Side-chain swaps in a minibinder against a bacterial HEPN domain-containing protein

The target was a HEPN domain-containing protein from bacteria.

Target sequence: MEIAKANESLNAAEHCYTEGLYNSSVSRAYYSMYQAAQAALEAAGLKRAEWTHGGLHATFANELTRRRKLYSSFLARDLNVVQDLRHTADYRDSDVSKRQATRALAKAREFVSLIKKGMSNG

Starting minibinder sequence: MTDEEMMAELKEFYEEFAALREEFGGIPVAELSQDKKLKLFAKYLLSNAPPEIRKRFGLDNLDAEEDEEAKIAEMAAFFKNNPEYLREVFGEDQ

Backbone model:
Amino acid sequence: MEIAKANESLNAAEHCYTEGLYNSSVSRAYYSMYQAAQAALEAAGLKRAEWTHGGLHATFANELTRRRKLYSSFLARDLNVVQDLRHTADYRDSDVSKRQATRALAKAREFVSLIKKGMSNG
Amino acid sequence: MTDEEMMAELKEFYEEFAALREEFGGIPVAELSQDKKLKLFAKYLLSNAPPEIRKRFGLDNLDAEEDEEAKIAEMAAFFKNNPEYLREVFGEDQ
Repeated sequence: MEIAKANESLNAAEHCYTEGLYNSSVSRAYYSMYQAAQAALEAAGLKRAEWTHGGLHATFANELTRRRKLYSSFLARDLNVVQDLRHTADYRDSDVSKRQATRALAKAREFVSLIKKGMSNG
Repeated sequence: MTDEEMMAELKEFYEEFAALREEFGGIPVAELSQDKKLKLFAKYLLSNAPPEIRKRFGLDNLDAEEDEEAKIAEMAAFFKNNPEYLREVFGEDQ
């Protein structure tokens, strides 16, 4: 269900990137990954009425990548690092660079693609 | 799990956290203040720690962002008040 929203967020991230809006591009890239991870959790029967970001990340990492091994543990790492880019106060610059946005977008494309593949009847 | 085993596992996660920051152009961990470093690593653990670490720090069943913030502060304080962890996990001689 949520996977179509992940595609919409990914498309928005691409658009922001082409416009040079790198902070917005990374924010939309993260949302695409978050929505895909939520869709994967729901497909695995792990739906919650409400997720904290930490709760969703940890459940995805531990249940889907470690215990069930449905996805590579690198996806859980990537979800966390792209979230951290949204908090630029923990970085030297107040703005996301083009290089950082390029990397975040590449990780979001791969993340959403692999989740879609894993959710199809395999 | 012994304290030595816990510190070794935490060190592996700390090294991963430090490498991820450099990969994405974050402030290197060596340049962060101790308080900032401990808080950021605690946040990383909240999102990424395996079950044994989560059990040790009580990271499961946090229902609100405020509860997560409280746990982050508790873990950061734990590391700050335990010189063995500072030395073995974070490479700090004090």

All structures and binding outcomes described here were predicted by computer, and none was measured.

The first variant was L46R/E68Q. In the binder's second helix, Leu46 grazed target Gly54 and Ala58, while in its fourth, Glu68 lay against target Thr52 and hydrogen-bonded to that residue and the Gly55 backbone. Predicted binding was greatly reduced, and no reliable complex emerged. Glutamine lacks the charge that may have strengthened those bonds, but the new arginine could equally have been responsible.

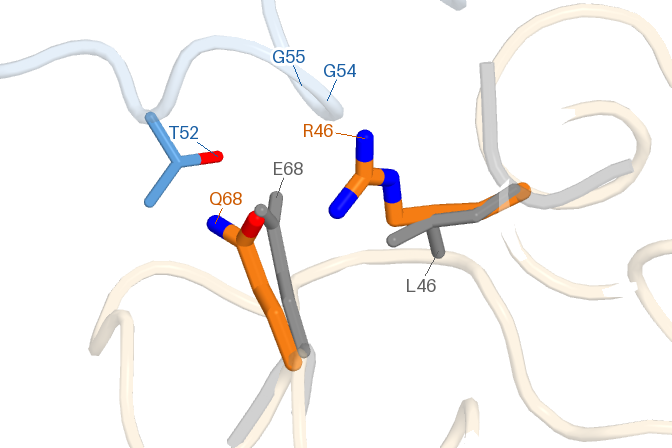
L46R/E68Q laid onto the starting pose near target Thr52, Gly54 and Gly55, with old side chains gray, new ones orange and target residues blue. These views use one predicted model apiece and draw its polar contacts as dashes; the discussion ignores those that don't recur across predictions.

The swap A49M changed a binder loop residue whose backbone hydrogen-bonded to target Asn62 and Arg66. It came out far behind the starting design in the prediction, with no dependable pose. A loop that binds through its backbone must approach closely, and there may have been no room for a larger side chain.

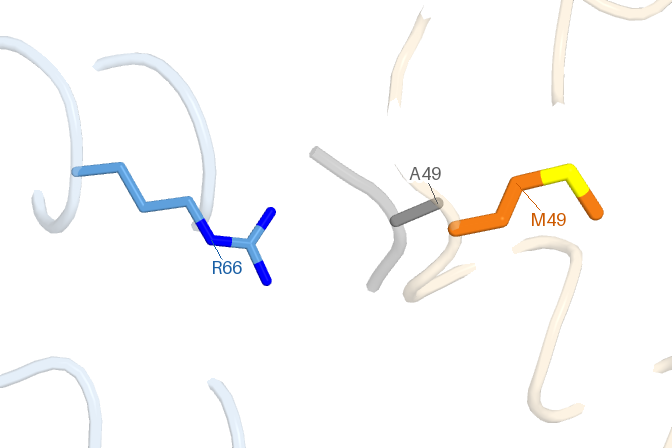
A49M beside target Arg66.

In the binder's first helix, R21Q replaced an arginine that hydrogen-bonded to the backbone of target Asp90. Predicted binding was sharply reduced, and the binder could not be placed with confidence. Glutamine can also donate hydrogen bonds, but it probably lacked the reach or positive charge suited to this acidic site.

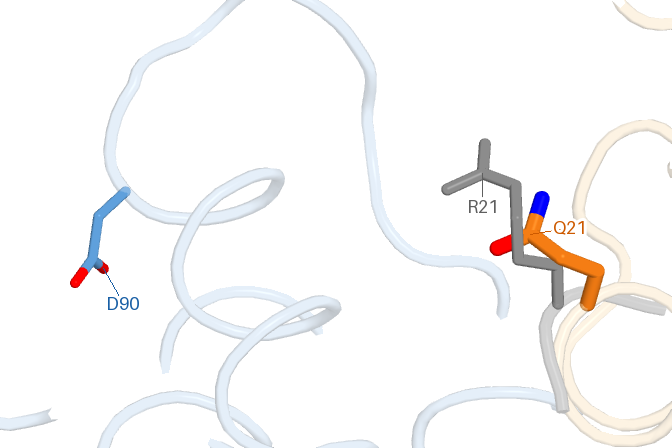
R21Q beside target Asp90.

L46Q changed only the binder leucine that brushed target Gly54 and Ala58. The prediction put it far behind, without a settled complex. Such slight contacts did not explain the loss. Since both polar replacements fared alike, Leu46 may have supported the binder's own hydrophobic packing.

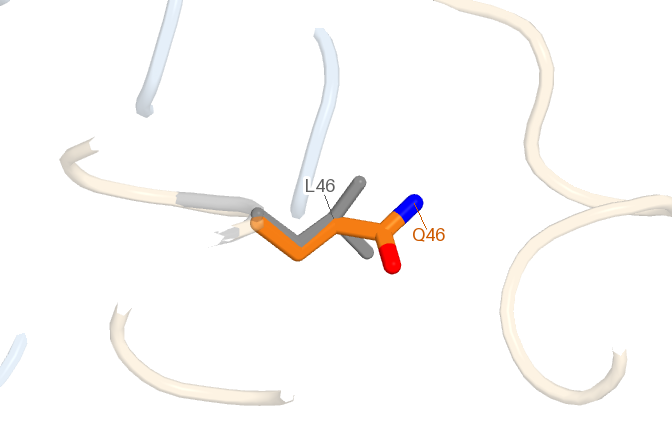
L46Q laid onto the starting pose, with no target residue near enough to be drawn.

E68L put leucine in place of the binder glutamate that bonded to target Thr52 and the Gly55 backbone. Predicted binding was greatly reduced, and the pose was uncertain. Leucine cannot accept hydrogen bonds through its side chain, and this isolated swap suggested that the carboxylate mattered at the start of the target helix, where exposed backbone NH groups often favor a negative charge.

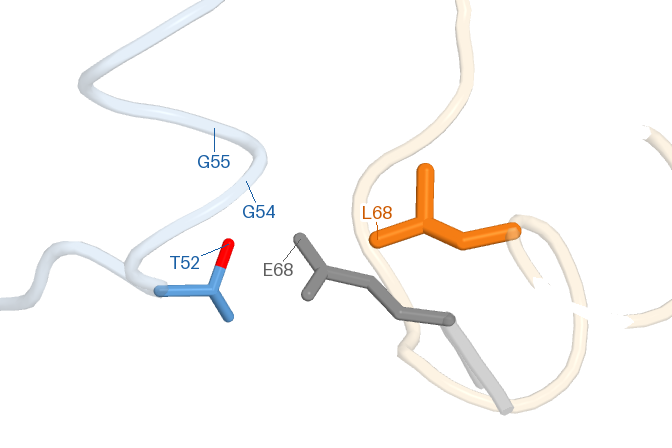
E68L with target Thr52, Gly54 and Gly55.

R54Q/E68R paired a swap at binder Arg54, which lightly touched target Ala58 and Asn62 from the third helix, with a charge reversal at Glu68, the partner of target Thr52 and Gly55. This variant fell far behind in the prediction and gave no credible arrangement. The result fitted a preference for an acidic residue at binder position 68, although the effect of R54Q could not be separated.

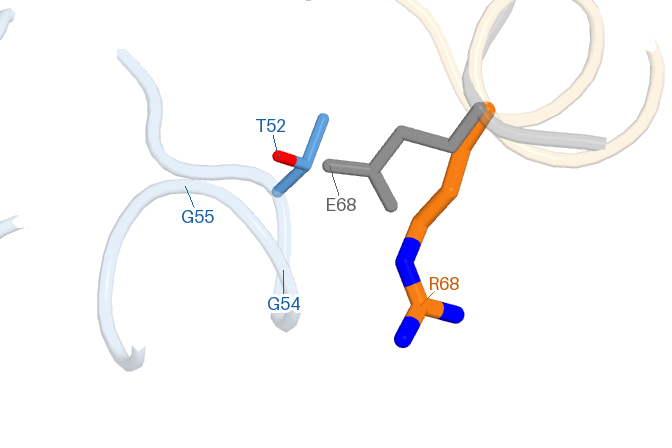
E68R laid onto the starting pose near target Thr52, Gly54 and Gly55.

L20Y/A49Y introduced two tyrosines. Leu20, in the binder's first helix, had rested on target Arg77 and Val81, and the backbone of binder Ala49 had bonded to target Asn62 and Arg66. Predicted binding was heavily reduced, with no trustworthy pose. Either ring could have crowded the interface, and methionine had already been poorly tolerated at position 49.

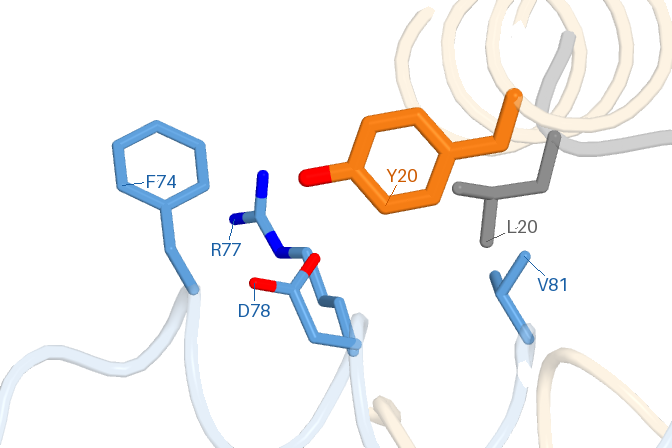
L20Y among target Phe74, Arg77, Asp78 and Val81.

In K36L/A64S, the residues replaced were Lys36 of the binder's second helix, which formed a salt bridge with target Asp90, and Ala64, a loop residue that skimmed target Thr52. Predicted binding was essentially unchanged, and the starting sequence remained the best design so far. Leu36 lay against target Arg92, Ser64 still skimmed Thr52, and binder Leu40 lost contact with Asp90. The salt bridge appeared dispensable, perhaps because the new packing offset it.

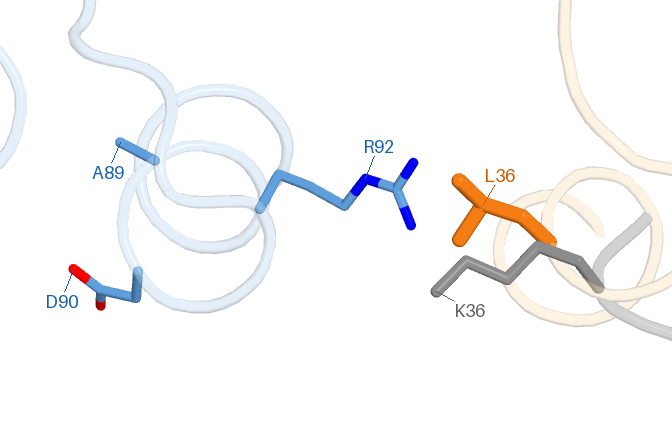
K36L with target Ala89, Asp90 and Arg92.

F24L altered a residue in the binder's first helix that packed against target Val81, Leu85, Arg103 and Lys107 and hydrogen-bonded through its backbone to Gln100. Predicted binding was improved, and the variant became the best design so far. Leu24 kept the contacts with Val81, Arg103 and Lys107, while the backbone bond to Gln100 passed to binder Gly25. Binder Lys43 and Ser47 gained hydrogen bonds to target Gln83 and His57, respectively. A smaller hydrophobic side chain may have let both binder helices settle more closely.

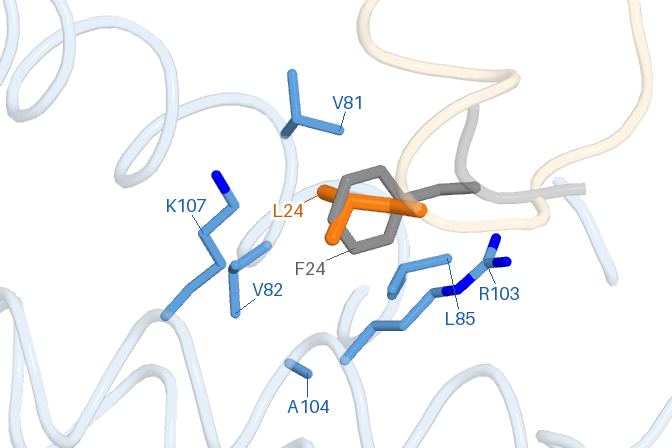
F24L among target Val81, Val82, Leu85, Arg103, Ala104 and Lys107.

On this background, F13Y added a hydroxyl to a ring in the binder's first helix that made only marginal contact with target Arg66. The variant came out behind in the prediction. Tyr13 remained marginal, but binder Lys43 lost its bonds to target Gln83 and Asp84, and Ser47 its bond to target His57. Binder Arg21 paired with Asp84, Leu24 reached target Leu85, and Glu23 neared the like-charged target Asp78. The hydroxyl may have shifted the helices at a net cost.

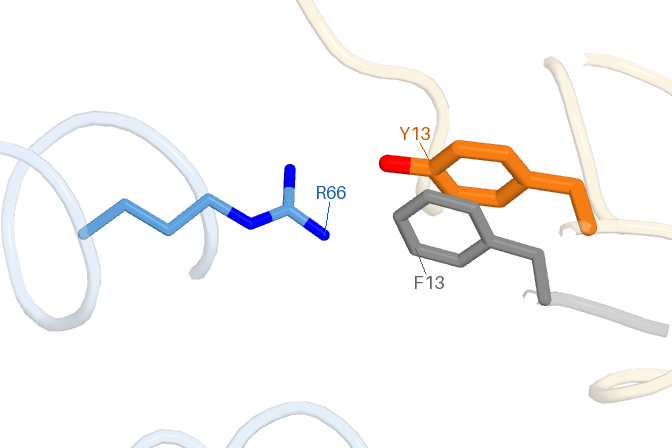
F13Y near target Arg66.

E23F replaced a glutamate in the binder's first helix that formed a salt bridge with target Lys107 and a backbone hydrogen bond with Arg103. Relative to the F24L design, predicted binding was reduced, and no pose was well defined. An uncharged ring was probably a poor substitute for a carboxylate beside these basic residues.

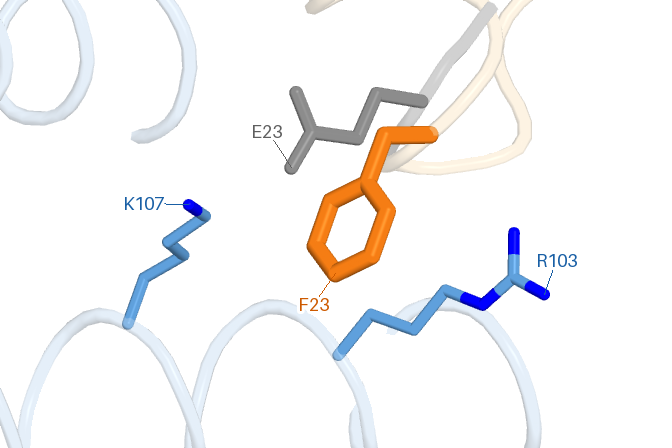
E23F with target Arg103 and Lys107.

The swap P50E fell in a binder loop, where the proline sat against target Arg66. It came out far behind in the prediction, without a convincing complex. Although glutamate could in principle pair with arginine, the rigid proline may have been needed to shape the loop for its neighboring backbone hydrogen bonds.

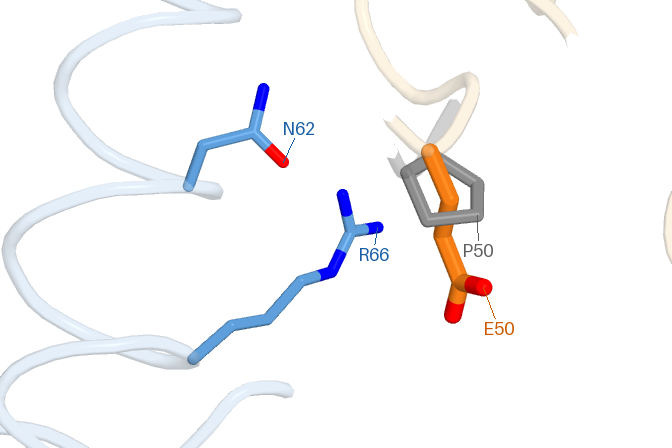
P50E near target Asn62 and Arg66.

F17W/K39R changed Phe17 in the binder's first helix, which just reached target Asp84, and Lys39 in the second, which had no persistent target contact. Predicted binding was greatly improved, and both swaps joined F24L in the best design so far. Trp17 lightly touched target Asn80, Val81 and Asp84, whereas Arg39 still had no regular partner. These contacts did little to explain so large a gain. The broader ring may have filled space at the interface, or either swap may have steadied the binder, but neither was tested alone.

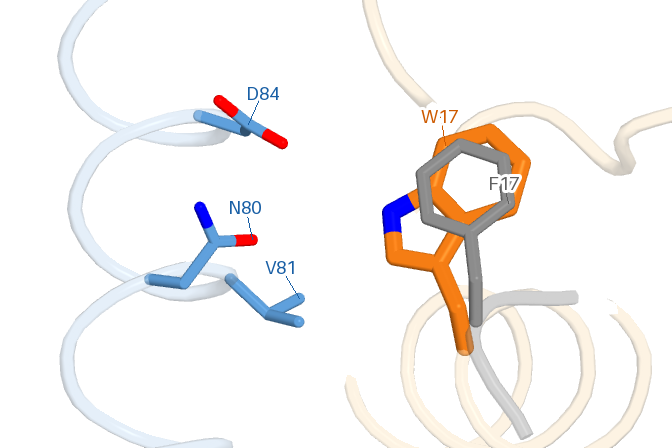
F17W near target Asn80, Val81 and Asp84.

Y44G removed a side chain in the binder's second helix that lay across target Arg77 and Asn80. Predicted binding was severely reduced, and the binder had no reliable position. Glycine offers no comparable packing surface and tends to destabilize helices, so both effects may have contributed.

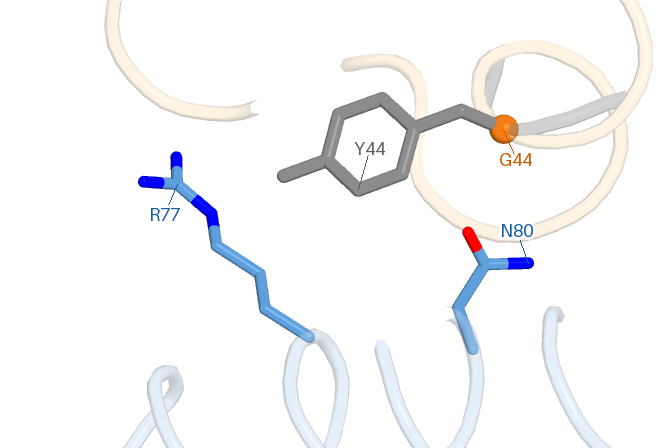
Y44G with target Arg77 and Asn80.

Further along that helix, S47Y replaced a serine that nestled against target His57 and Asn80, hydrogen-bonded to both, and shared a backbone bond with Ala58. The prediction placed it behind the best design so far. Tyr47 kept the packing and backbone bond and also reached target His53 and Gly54, but the serine's other hydrogen bonds disappeared, as did that between binder Lys43 and target Gln83. Binder Arg21, Lys36 and Leu40 gained contacts at target Ala89 and Asp90. The ring probably displaced polar interactions worth more than the added surface.

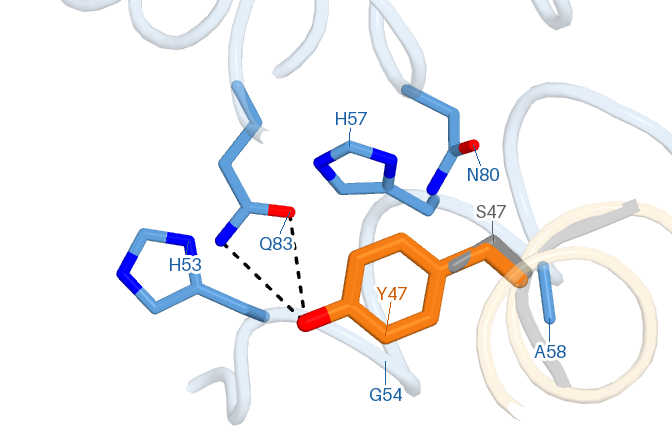
S47Y among target His53, Gly54, His57, Ala58, Asn80 and Gln83.

G26F placed a ring in the loop after the binder's first helix, where glycine had made glancing contact with target Leu85 and Gln100. Predicted binding was greatly reduced. Phe26 packed against target Val81, Asp84 and Leu85, but binder Glu16, Ser47 and Glu68 lost interactions with target Arg77, His57 and Gly54, respectively. Losses this widespread suggested that the ring had levered the binder out of position or distorted a turn that needed glycine.

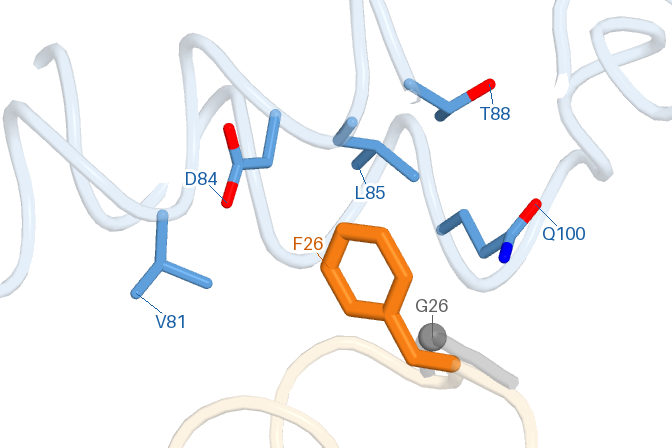
G26F among target Val81, Asp84, Leu85, Thr88 and Gln100.

L20A shortened the binder side chain that rested on target Arg77 and Val81. It came out ahead in the prediction and was kept. Ala20 retained only the Val81 contact, while binder Arg21 gained a salt bridge with target Asp90 and Leu24 traded target Lys107 for Val82. Binder Glu16 lost its salt bridge to Arg77, Ser47 lost its hydrogen bond to target His57, and Glu23 approached the like-charged target Asp78. The contact changes were thus mixed, but less bulk may have seated the helix better, consistent with the poor showing of the variant containing Tyr20.

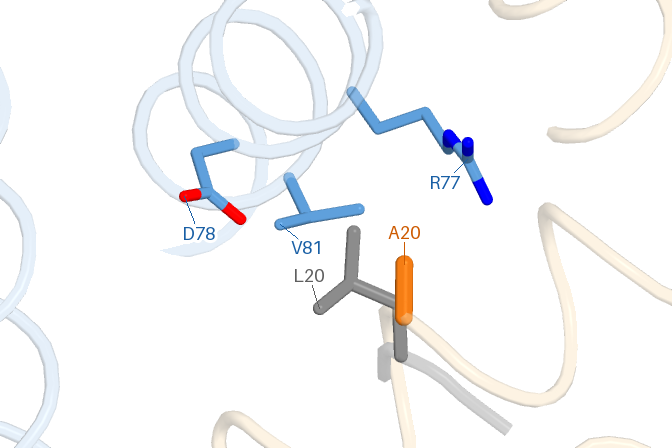
L20A with target Arg77, Asp78 and Val81.

The best design overall carried F17W/L20A/F24L/K39R. It came out far ahead of the start in the prediction, with a confidently modelled interface.

Final sequence: MTDEEMMAELKEFYEEWAAAREELGGIPVAELSQDKKLRLFAKYLLSNAPPEIRKRFGLDNLDAEEDEEAKIAEMAAFFKNNPEYLREVFGEDQ

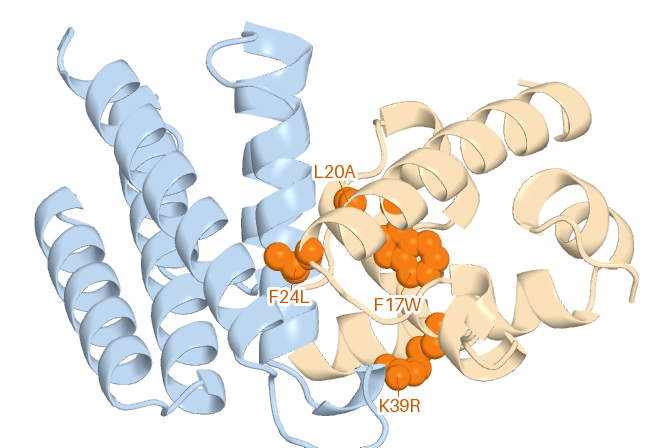
The final complex, with the target pale blue, the binder pale orange and the side chains that differ from the start as orange spheres.

Taken together, the predictions favored compact hydrophobic side chains over target Val81 and Val82, namely alanine at binder position 20 and leucine at 24. They also favored Trp17 and Arg39, though only as a pair. The preferred charged residues were binder Arg21 facing target Asp90, Glu23 facing target Lys107, and Glu68 accepting hydrogen bonds around target Thr52, Gly54 and Gly55. Binder Lys43, which was never swapped, bonded to target Gln83 and Asp84, and both bonds or one of them were missing in the F13Y and S47Y variants. The salt bridge from binder Lys36 appeared optional.

In the binder's second helix and the following loop, the predictions favored aromatic Tyr44 against target Arg77 and Asn80, hydrophobic Leu46, small Ser47 beside target His57, and Ala49 and Pro50 next to target Asn62 and Arg66. They argued against extra bulk at binder positions 26, 47 and 49, a hydroxyl on Phe13, a polar residue at 46, loss of the Tyr44 ring or of Pro50, and removal of the charges at 21, 23 and 68. Larger side chains that touched more of this target often cost interactions elsewhere and reduced predicted binding.